Our target was head decoration protein D of bacteriophage lambda, which helps stabilize the phage capsid. The site combined a leucine-rich helix near its amino terminus with several strands and their neighboring loops.

The target sequence: MASALYPLFKQSLLSQSPSVDLDTDTIKVALVNTSTDYTYSSAHQYKSSVTSYSGTTDQTLGTVSITNGVFDAADSTFTAVAISGSKTVQALVVYKDTGSAATSPLIAYIDGFTAVTPNGGNITVTWDNGASKIFAL

The starting minibinder, 66 residues long: MSEIEKLKERFLEKLAELEEGMEEMVIKQDGGGQEHVAPNFLYELAQLIKEYRERLAELKAEEAAA

Computed backbone of the complex, before any changes:
């Protein structure tokens, strides 16, 4: 599976429901094991379909600011991720947190990175602020 | 096809281009030897959504004024 936006998220952008505003909403990232906990499906729409890596707390991304052309998201740090046999982190899931998994829309599924075997230390996801692209619509 | 429908098609095309450009996220573990730099697709996505919403609002205002 390659990294992708969830199809129902893309549909929601066109229909404007459920609403997701990356600038103002609470956006979170989950660590995911894809061998035993979660299998991507194009039919998934809400966080209730996703099991986060056991013992971790999904981390809030810094607010995406697009007002001044500057994006500055803080690193997402998952603290003290315990060893659990040979279990690994193989993917990330990005979603809007509404306070309930059943209504929290999924945004992106990210894989393709070298699987991380937890060692009891922190796992940090860094959101690089690259050069802006101008889209002609 | 209406101008709004054309806008939606172009938006979907740009979303597909963004997806093709998505790369590995930066993930680091204490004591690990590797760092990976993830593409800032969230920033690009936010910009694309903003452009879509602005153009959509303009087209709807034009239709209401016609």
């Amino acid at each position: 599976m390659a990294s992708a936006l969830y199809p129902l998220f893309k549909q929601s952008l066109l229909s404007q429901s459920p609403s997701v505003d990356l600038d103002t909403d609470t956006i979170k990232v989950a660590l995911v094991n894809t061998s035993t906990d979660y299998t991507y499906s194009s039919a998934h729409q809400y966080k209730s379909s996703v099991t986060s890596y056991s013992g971790t707390t999904d981390q809030t991304l810094g607010t995406v600011s697009i007002t001044n052309g500057v994006f500055d998201a803080a690193d997402s740090t998952f603290t003290a991720v315990a060893i659990s046999g040979s279990k690994t982190v193989q993917a990330l899931v990005v979603y809007k947190d509404t306070g309930s998994a059943a209504t929290s829309p999924l945004i992106a599924y990210i894989d393709g990175f070298t699987a991380v075997t937890p060692n009891g230390g922190n796992i940090t996801v860094t959101w690089d602020n690259g050069a802006s692209k101008i889209f002609a619509l | 096809m209406s101008e709004i429908e054309k806008l939606k098609e172009r938006f979907l095309e740009k979303l597909a281009e963004l997806e093709e450009g998505m790369e590995e996220m930066v993930i680091k573990q204490d004591g690990g030897g590797q760092e990976h730099v993830a593409p800032n697709f969230l920033y690009e996505l936010a910009q694309l959504i903003k452009e879509y919403r602005e153009r959509l609002a303009e087209l709807k205002a034009e239709e209401a004024a016609a």

This binder had two helices with two short strands between them. All the structures and binding effects that follow were predicted by computer, and none was measured. Residues belong to the binder unless I call them the target's.

Let's talk about glutamine in place of Lys8, threonine in place of Val26 and alanine in place of Gln47. Predicted binding didn't change, so the starting design stayed. Gln8 still lay against target Leu14, while position 26 lost its backbone hydrogen bond to target Thr126 and Ala47 only grazed target Ile66. Those losses seemed tolerable.

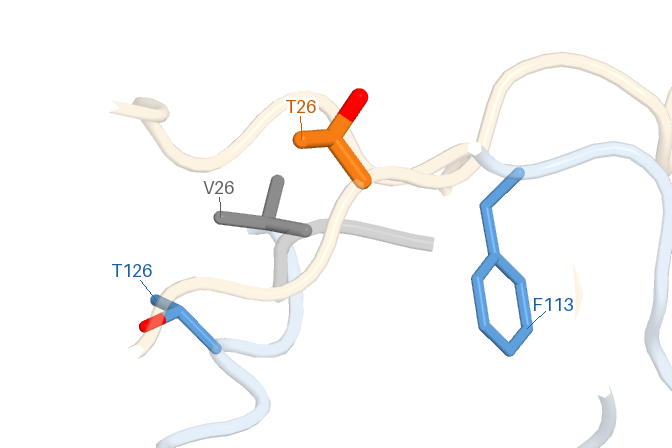
Threonine in place of Val26 near target Phe113 and Thr126, with the old side chain gray, the new one orange and target residues blue. Dashes in these pictures mark polar contacts in a single prediction; the text goes by what most predictions agree on, which may be fewer bonds.

With tryptophan in place of Leu15 and phenylalanine in place of Arg55, predicted binding weakened, and both were dropped. On the first helix, Trp15 spread beyond target Lys10 to target Leu5, Phe9 and Leu13, while Phe55 met target Leu137. But Glu44 lost its salt bridge to target Lys133, so the added bulk may have unsettled the fit elsewhere.

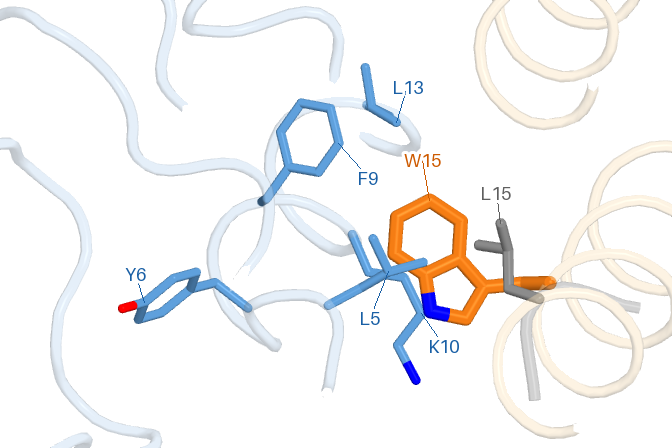
Tryptophan in place of Leu15, among target Leu5, Phe9, Lys10 and Leu13.

So, aspartate in place of Glu23 and phenylalanine in place of Tyr52, versus the starting design: the variant was predicted to bind tighter, and became the best design so far. Glu23 had lacked a steady partner, whereas the shorter Asp23 hydrogen-bonded to target Ser3, despite the like charge of target Asp111 nearby. Phe52, without tyrosine's hydroxyl, settled against hydrophobic target Leu14. Either edit could have supplied the gain.

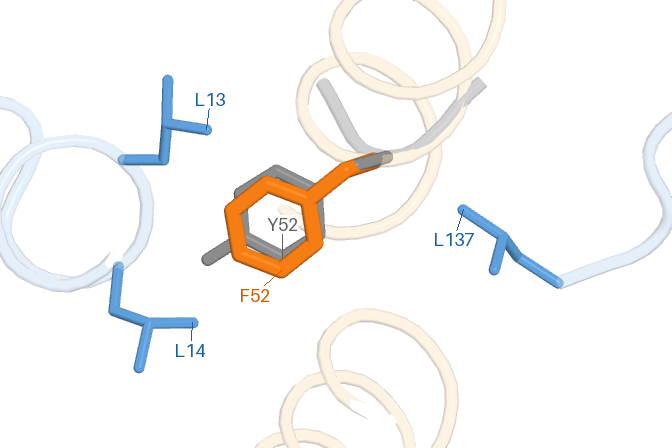
Phenylalanine in place of Tyr52, beside target Leu13, Leu14 and Leu137.

Methionine in place of Glu19, glutamine in place of Glu44 and lysine in place of Arg55: modelled binding deteriorated, and none was kept. Glu19 had made a salt bridge to target Lys10 and a hydrogen bond to the backbone of target Leu5. Uncharged methionine made neither, a plausible cause, although position 55 also lost its hydrogen bond to target Leu137.

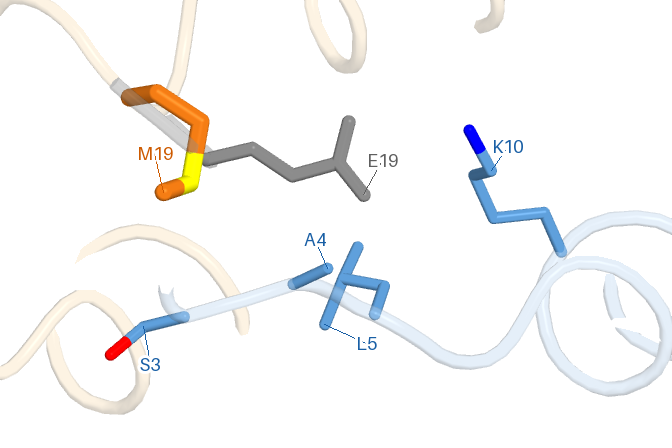
Methionine in place of Glu19, with target Ser3, Ala4, Leu5 and Lys10.

Let's turn to asparagine in place of Gln34 and valine in place of Pro39. The pair helped predicted binding and was carried forward. Pro39, on the second strand, had hardly reached the target. Now the binder shifted, and Val39 nestled against target Ile110 and Trp127 while pairing its backbone with target Thr126 and Asp128. Proline lacks a backbone amide hydrogen, so replacing it probably allowed that pairing. Position 34 may have contributed too, trading target Thr114 for a hydrogen bond to target Asn122.

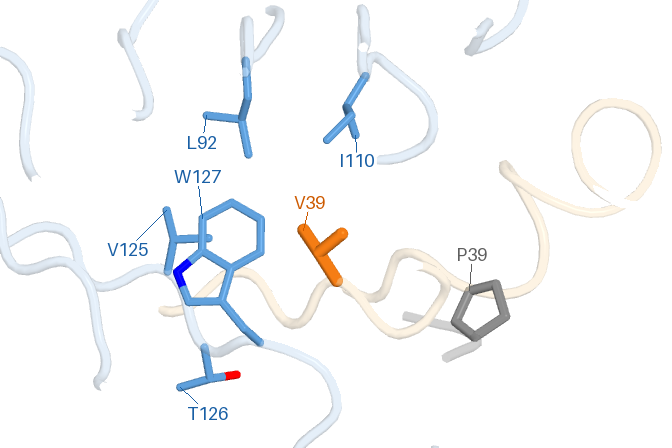
Valine in place of Pro39 near target Ile110, Thr126 and Trp127, with the old binder laid onto the new pose.

With alanine in place of Leu12 and arginine in place of Lys28, predicted binding held steady, and neither was kept. Ala12 no longer reached target Leu14, while Arg28 added hydrogen bonds to the target backbone at Thr114 and Ala115. Loss and gain may have cancelled.

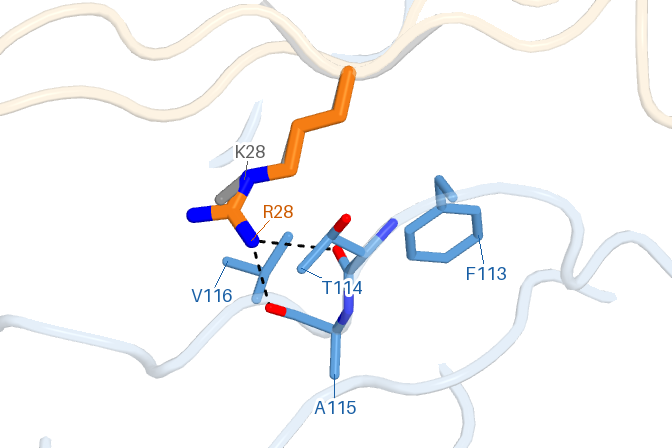
Arginine in place of Lys28, beside target Thr114, Ala115 and Val116.

So, phenylalanine in place of Ile27, threonine in place of His36 and isoleucine in place of Val37, versus the best design so far: the variant was predicted to bind tighter, and took over. Ile37 kept the backbone pairing with target Thr124 and Thr126, and its larger side chain reached target Leu92 and Val116 as well as Phe113. Phe27 and Thr36 only brushed the target, so fuller hydrophobic packing at 37 seemed the likeliest explanation, though it wasn't tested alone.

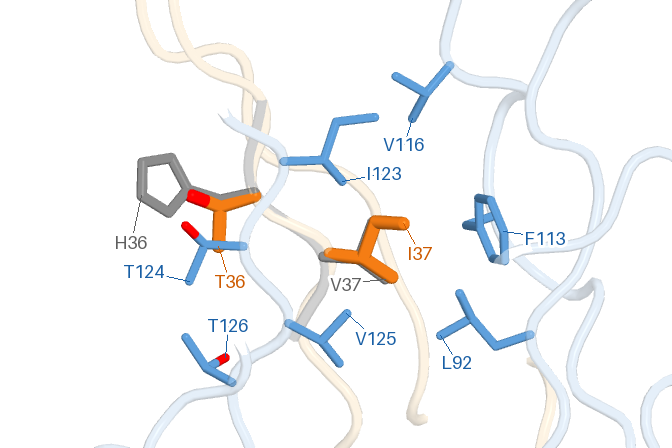
Isoleucine in place of Val37 and threonine in place of His36, with target Leu92, Phe113, Val116 and Thr124.

Tryptophan in place of Val39 and phenylalanine in place of Tyr43: computed binding deteriorated, and both were discarded. Trp39 preserved the strand pairing and touched more of the target's hydrophobic residues, but Phe43 lost tyrosine's contacts with target Ile66 and Asp128. That loss, or crowding by the big ring, may have outweighed the extra packing.

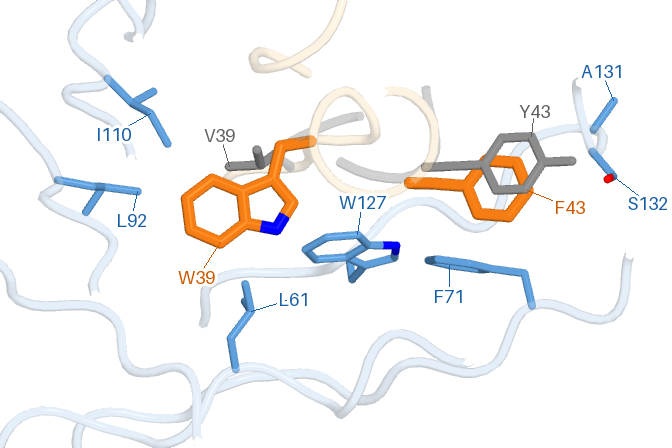
Tryptophan in place of Val39 and phenylalanine in place of Tyr43, among target Leu61, Phe71, Ile110 and Trp127.

Let's talk about isoleucine in place of Met25 and alanine in place of Gln47. They left predicted binding about the same and weren't adopted. Unlike methionine, Ile25 rested on target Ile110, Gly112 and Phe113, but Val26 gave up those very contacts, apparently a simple handover. Ala47 met target Phe135 without evident benefit.

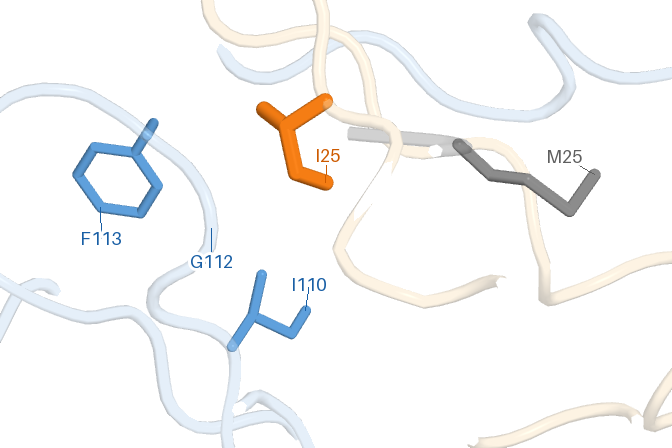
Isoleucine in place of Met25 near target Ile110, Gly112 and Phe113, with the old binder laid onto the new pose.

With glutamate in place of Asn34 and tryptophan in place of Val39, predicted binding weakened, and the pair was dropped. The binder shifted, Glu34 lost the hydrogen bond to target Asn122, and Trp39 lost both valine's packing and its backbone pairing. Tryptophan had now appeared here in two weaker designs, suggesting it was too large, though each included another edit.

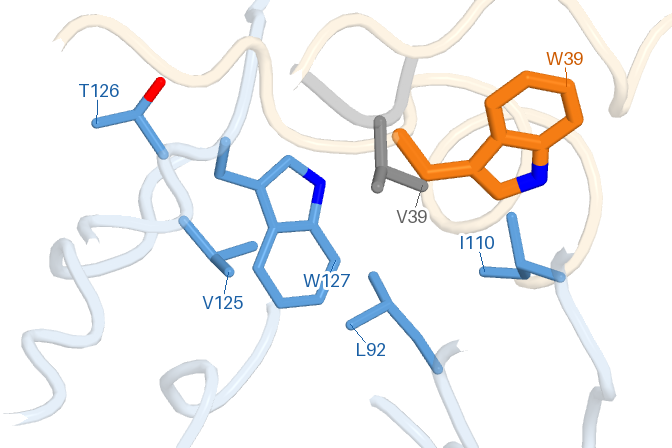
Tryptophan in place of Val39, with target Ile110, Thr126 and Trp127.

So, tyrosine in place of Glu35, glutamine in place of Glu51 and lysine in place of Leu59, versus the best design so far: they were predicted to bind alike, and nothing was replaced. Tyr35 kept the backbone bonds to target Asn122 and Thr124 and added contact with target Ile123, while Ile37 lost target Val116. Gln51 found the backbone of target Phe135, and position 59 remained uninvolved.

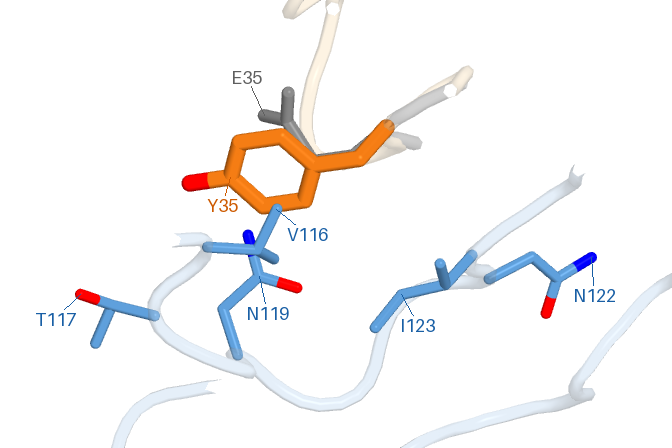
Tyrosine in place of Glu35, beside target Val116, Asn122 and Ile123.

Glutamate in place of Asp23, valine in place of Ile37 and glycine in place of Val39: predicted binding deteriorated sharply, and all were rejected. The binder moved, positions 37 and 39 lost their backbone pairing and hydrophobic contacts, and Glu23 lost the hydrogen bonds to target Ser3. Valine at 37 had supported pairing earlier, which cast suspicion on glycine, flexible and without a side chain to bury.

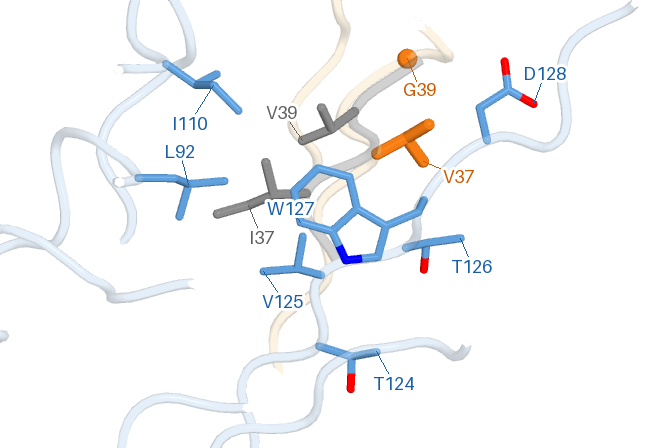
Valine in place of Ile37 and glycine in place of Val39, with target Leu92, Ile110 and Thr124 through Asp128.

Let's look at tyrosine in place of Glu35 again, now with lysine in place of Arg55. Predicted binding didn't change, and neither was kept. Lys55 gained a hydrogen bond to target Leu137. As before, Tyr35 added target Ile123 while Ile37 lost target Val116, perhaps an even trade.

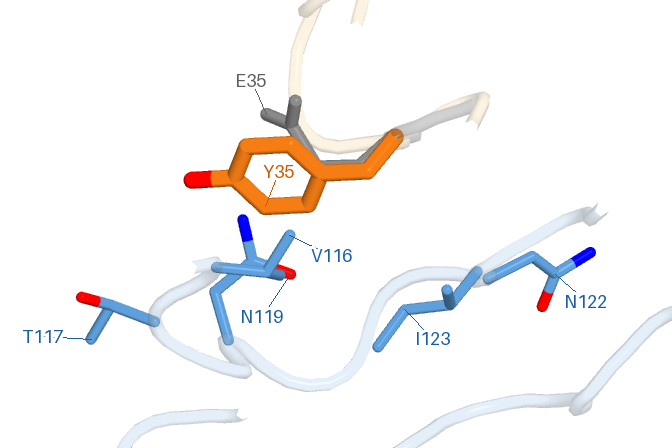
Tyrosine in place of Glu35, near target Val116, Asn119 and Ile123.

With histidine in place of Ala38 and leucine in place of Arg53, modelled binding weakened, and both were set aside. His38 gained hydrogen bonds to target Thr126 and Asp128, but the backbone of residues 41 to 43, at the start of the second helix, let go of that aspartate. Histidine may have competed for it. Leu53 also lost arginine's hydrogen bond to the backbone of target Val20.

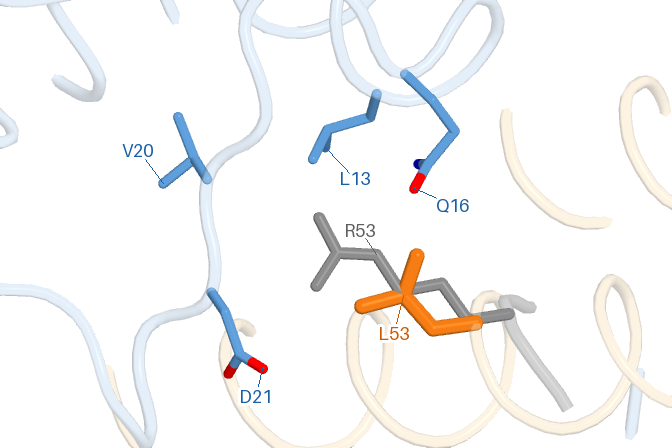
Leucine in place of Arg53, with target Gln16, Val20 and Asp21.

So, isoleucine in place of Met25 and asparagine in place of Glu44, versus the best design so far: predicted binding was similar, and neither went forward. Ile25 again took over contacts from Val26. Asn44 reached target Lys133 and Phe135 where glutamate had made no lasting contact, and the contacts didn't explain why that brought no gain.

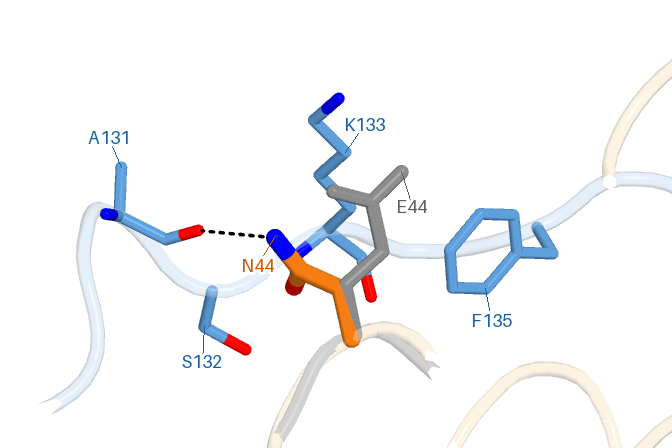
Asparagine in place of Glu44, beside target Lys133 and Phe135.

Isoleucine in place of Phe11 and histidine in place of Val26: predicted binding declined, and the edits were dropped. Phe11 had covered target Leu13 and Leu14, whereas the smaller Ile11 met target Leu137 instead. His26 kept valine's contacts and added a hydrogen bond to the backbone of target Asp111. Losing the aromatic cover may have hurt, as may putting a polar ring on a hydrophobic patch.

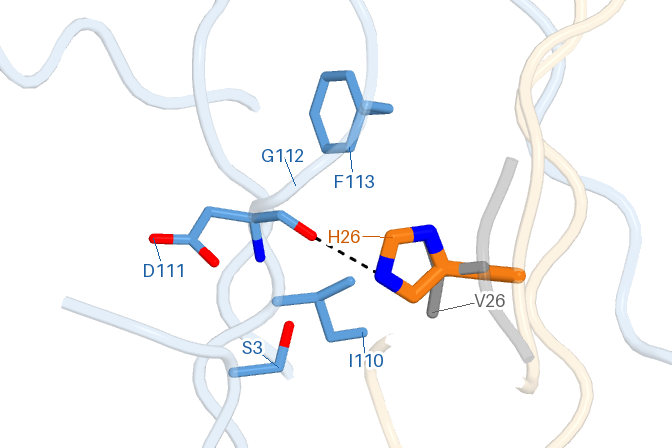
Histidine in place of Val26, with target Ile110, Asp111, Gly112 and Phe113.

Let's talk about leucine in place of Gly33 and asparagine in place of Leu56. They made little difference to predicted binding and weren't kept. In the loop, Leu33 retained the backbone hydrogen bond to target Asn119 and added contact with target Gly121, perhaps offsetting the second helix's looser hold on target Gln16.

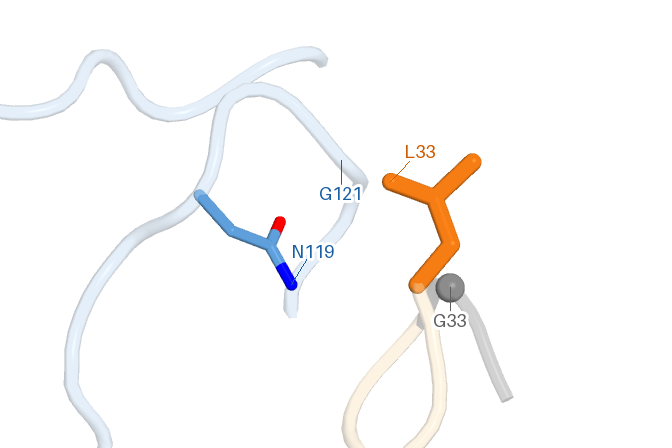
Leucine in place of Gly33, beside target Asn119 and Gly121.

The best design overall therefore carried Asp23, Phe27, Asn34, Thr36, Ile37, Val39 and Phe52. It was predicted to bind far better than the start, with a confidently modelled interface.

Its sequence: MSEIEKLKERFLEKLAELEEGMDEMVFKQDGGGNETIAVNFLYELAQLIKEFRERLAELKAEEAAA

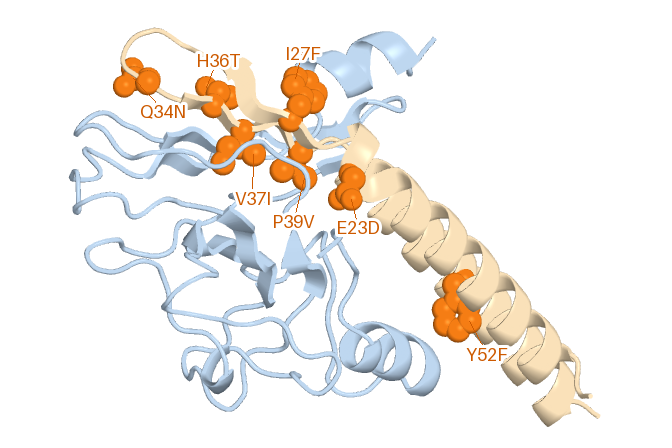
The whole final complex, with the target pale blue, the binder pale orange and side chains that differ from the start as orange spheres.

What did this target want? The predictions favored a binder strand paired along target Asn122 to Asp128, with branched hydrophobic side chains: Ile37 against target Leu92, Phe113 and Val116, and Val39 against target Ile110 and Trp127. They also favored designs with aromatic rings at 11 and 52 over target Leu14, glutamate at 19 beside target Lys10, and short hydrogen-bonding side chains at 23 and 34. Those designs kept Arg53 reaching the target backbone, and a small residue at 38 with the second helix's start holding target Asp128.

Since edits always came in groups, each preference remained an inference. With that caution, the predictions argued against proline, glycine or tryptophan at 39, against added bulk at 15, and against gaining contacts at the expense of salt bridges or strand pairing.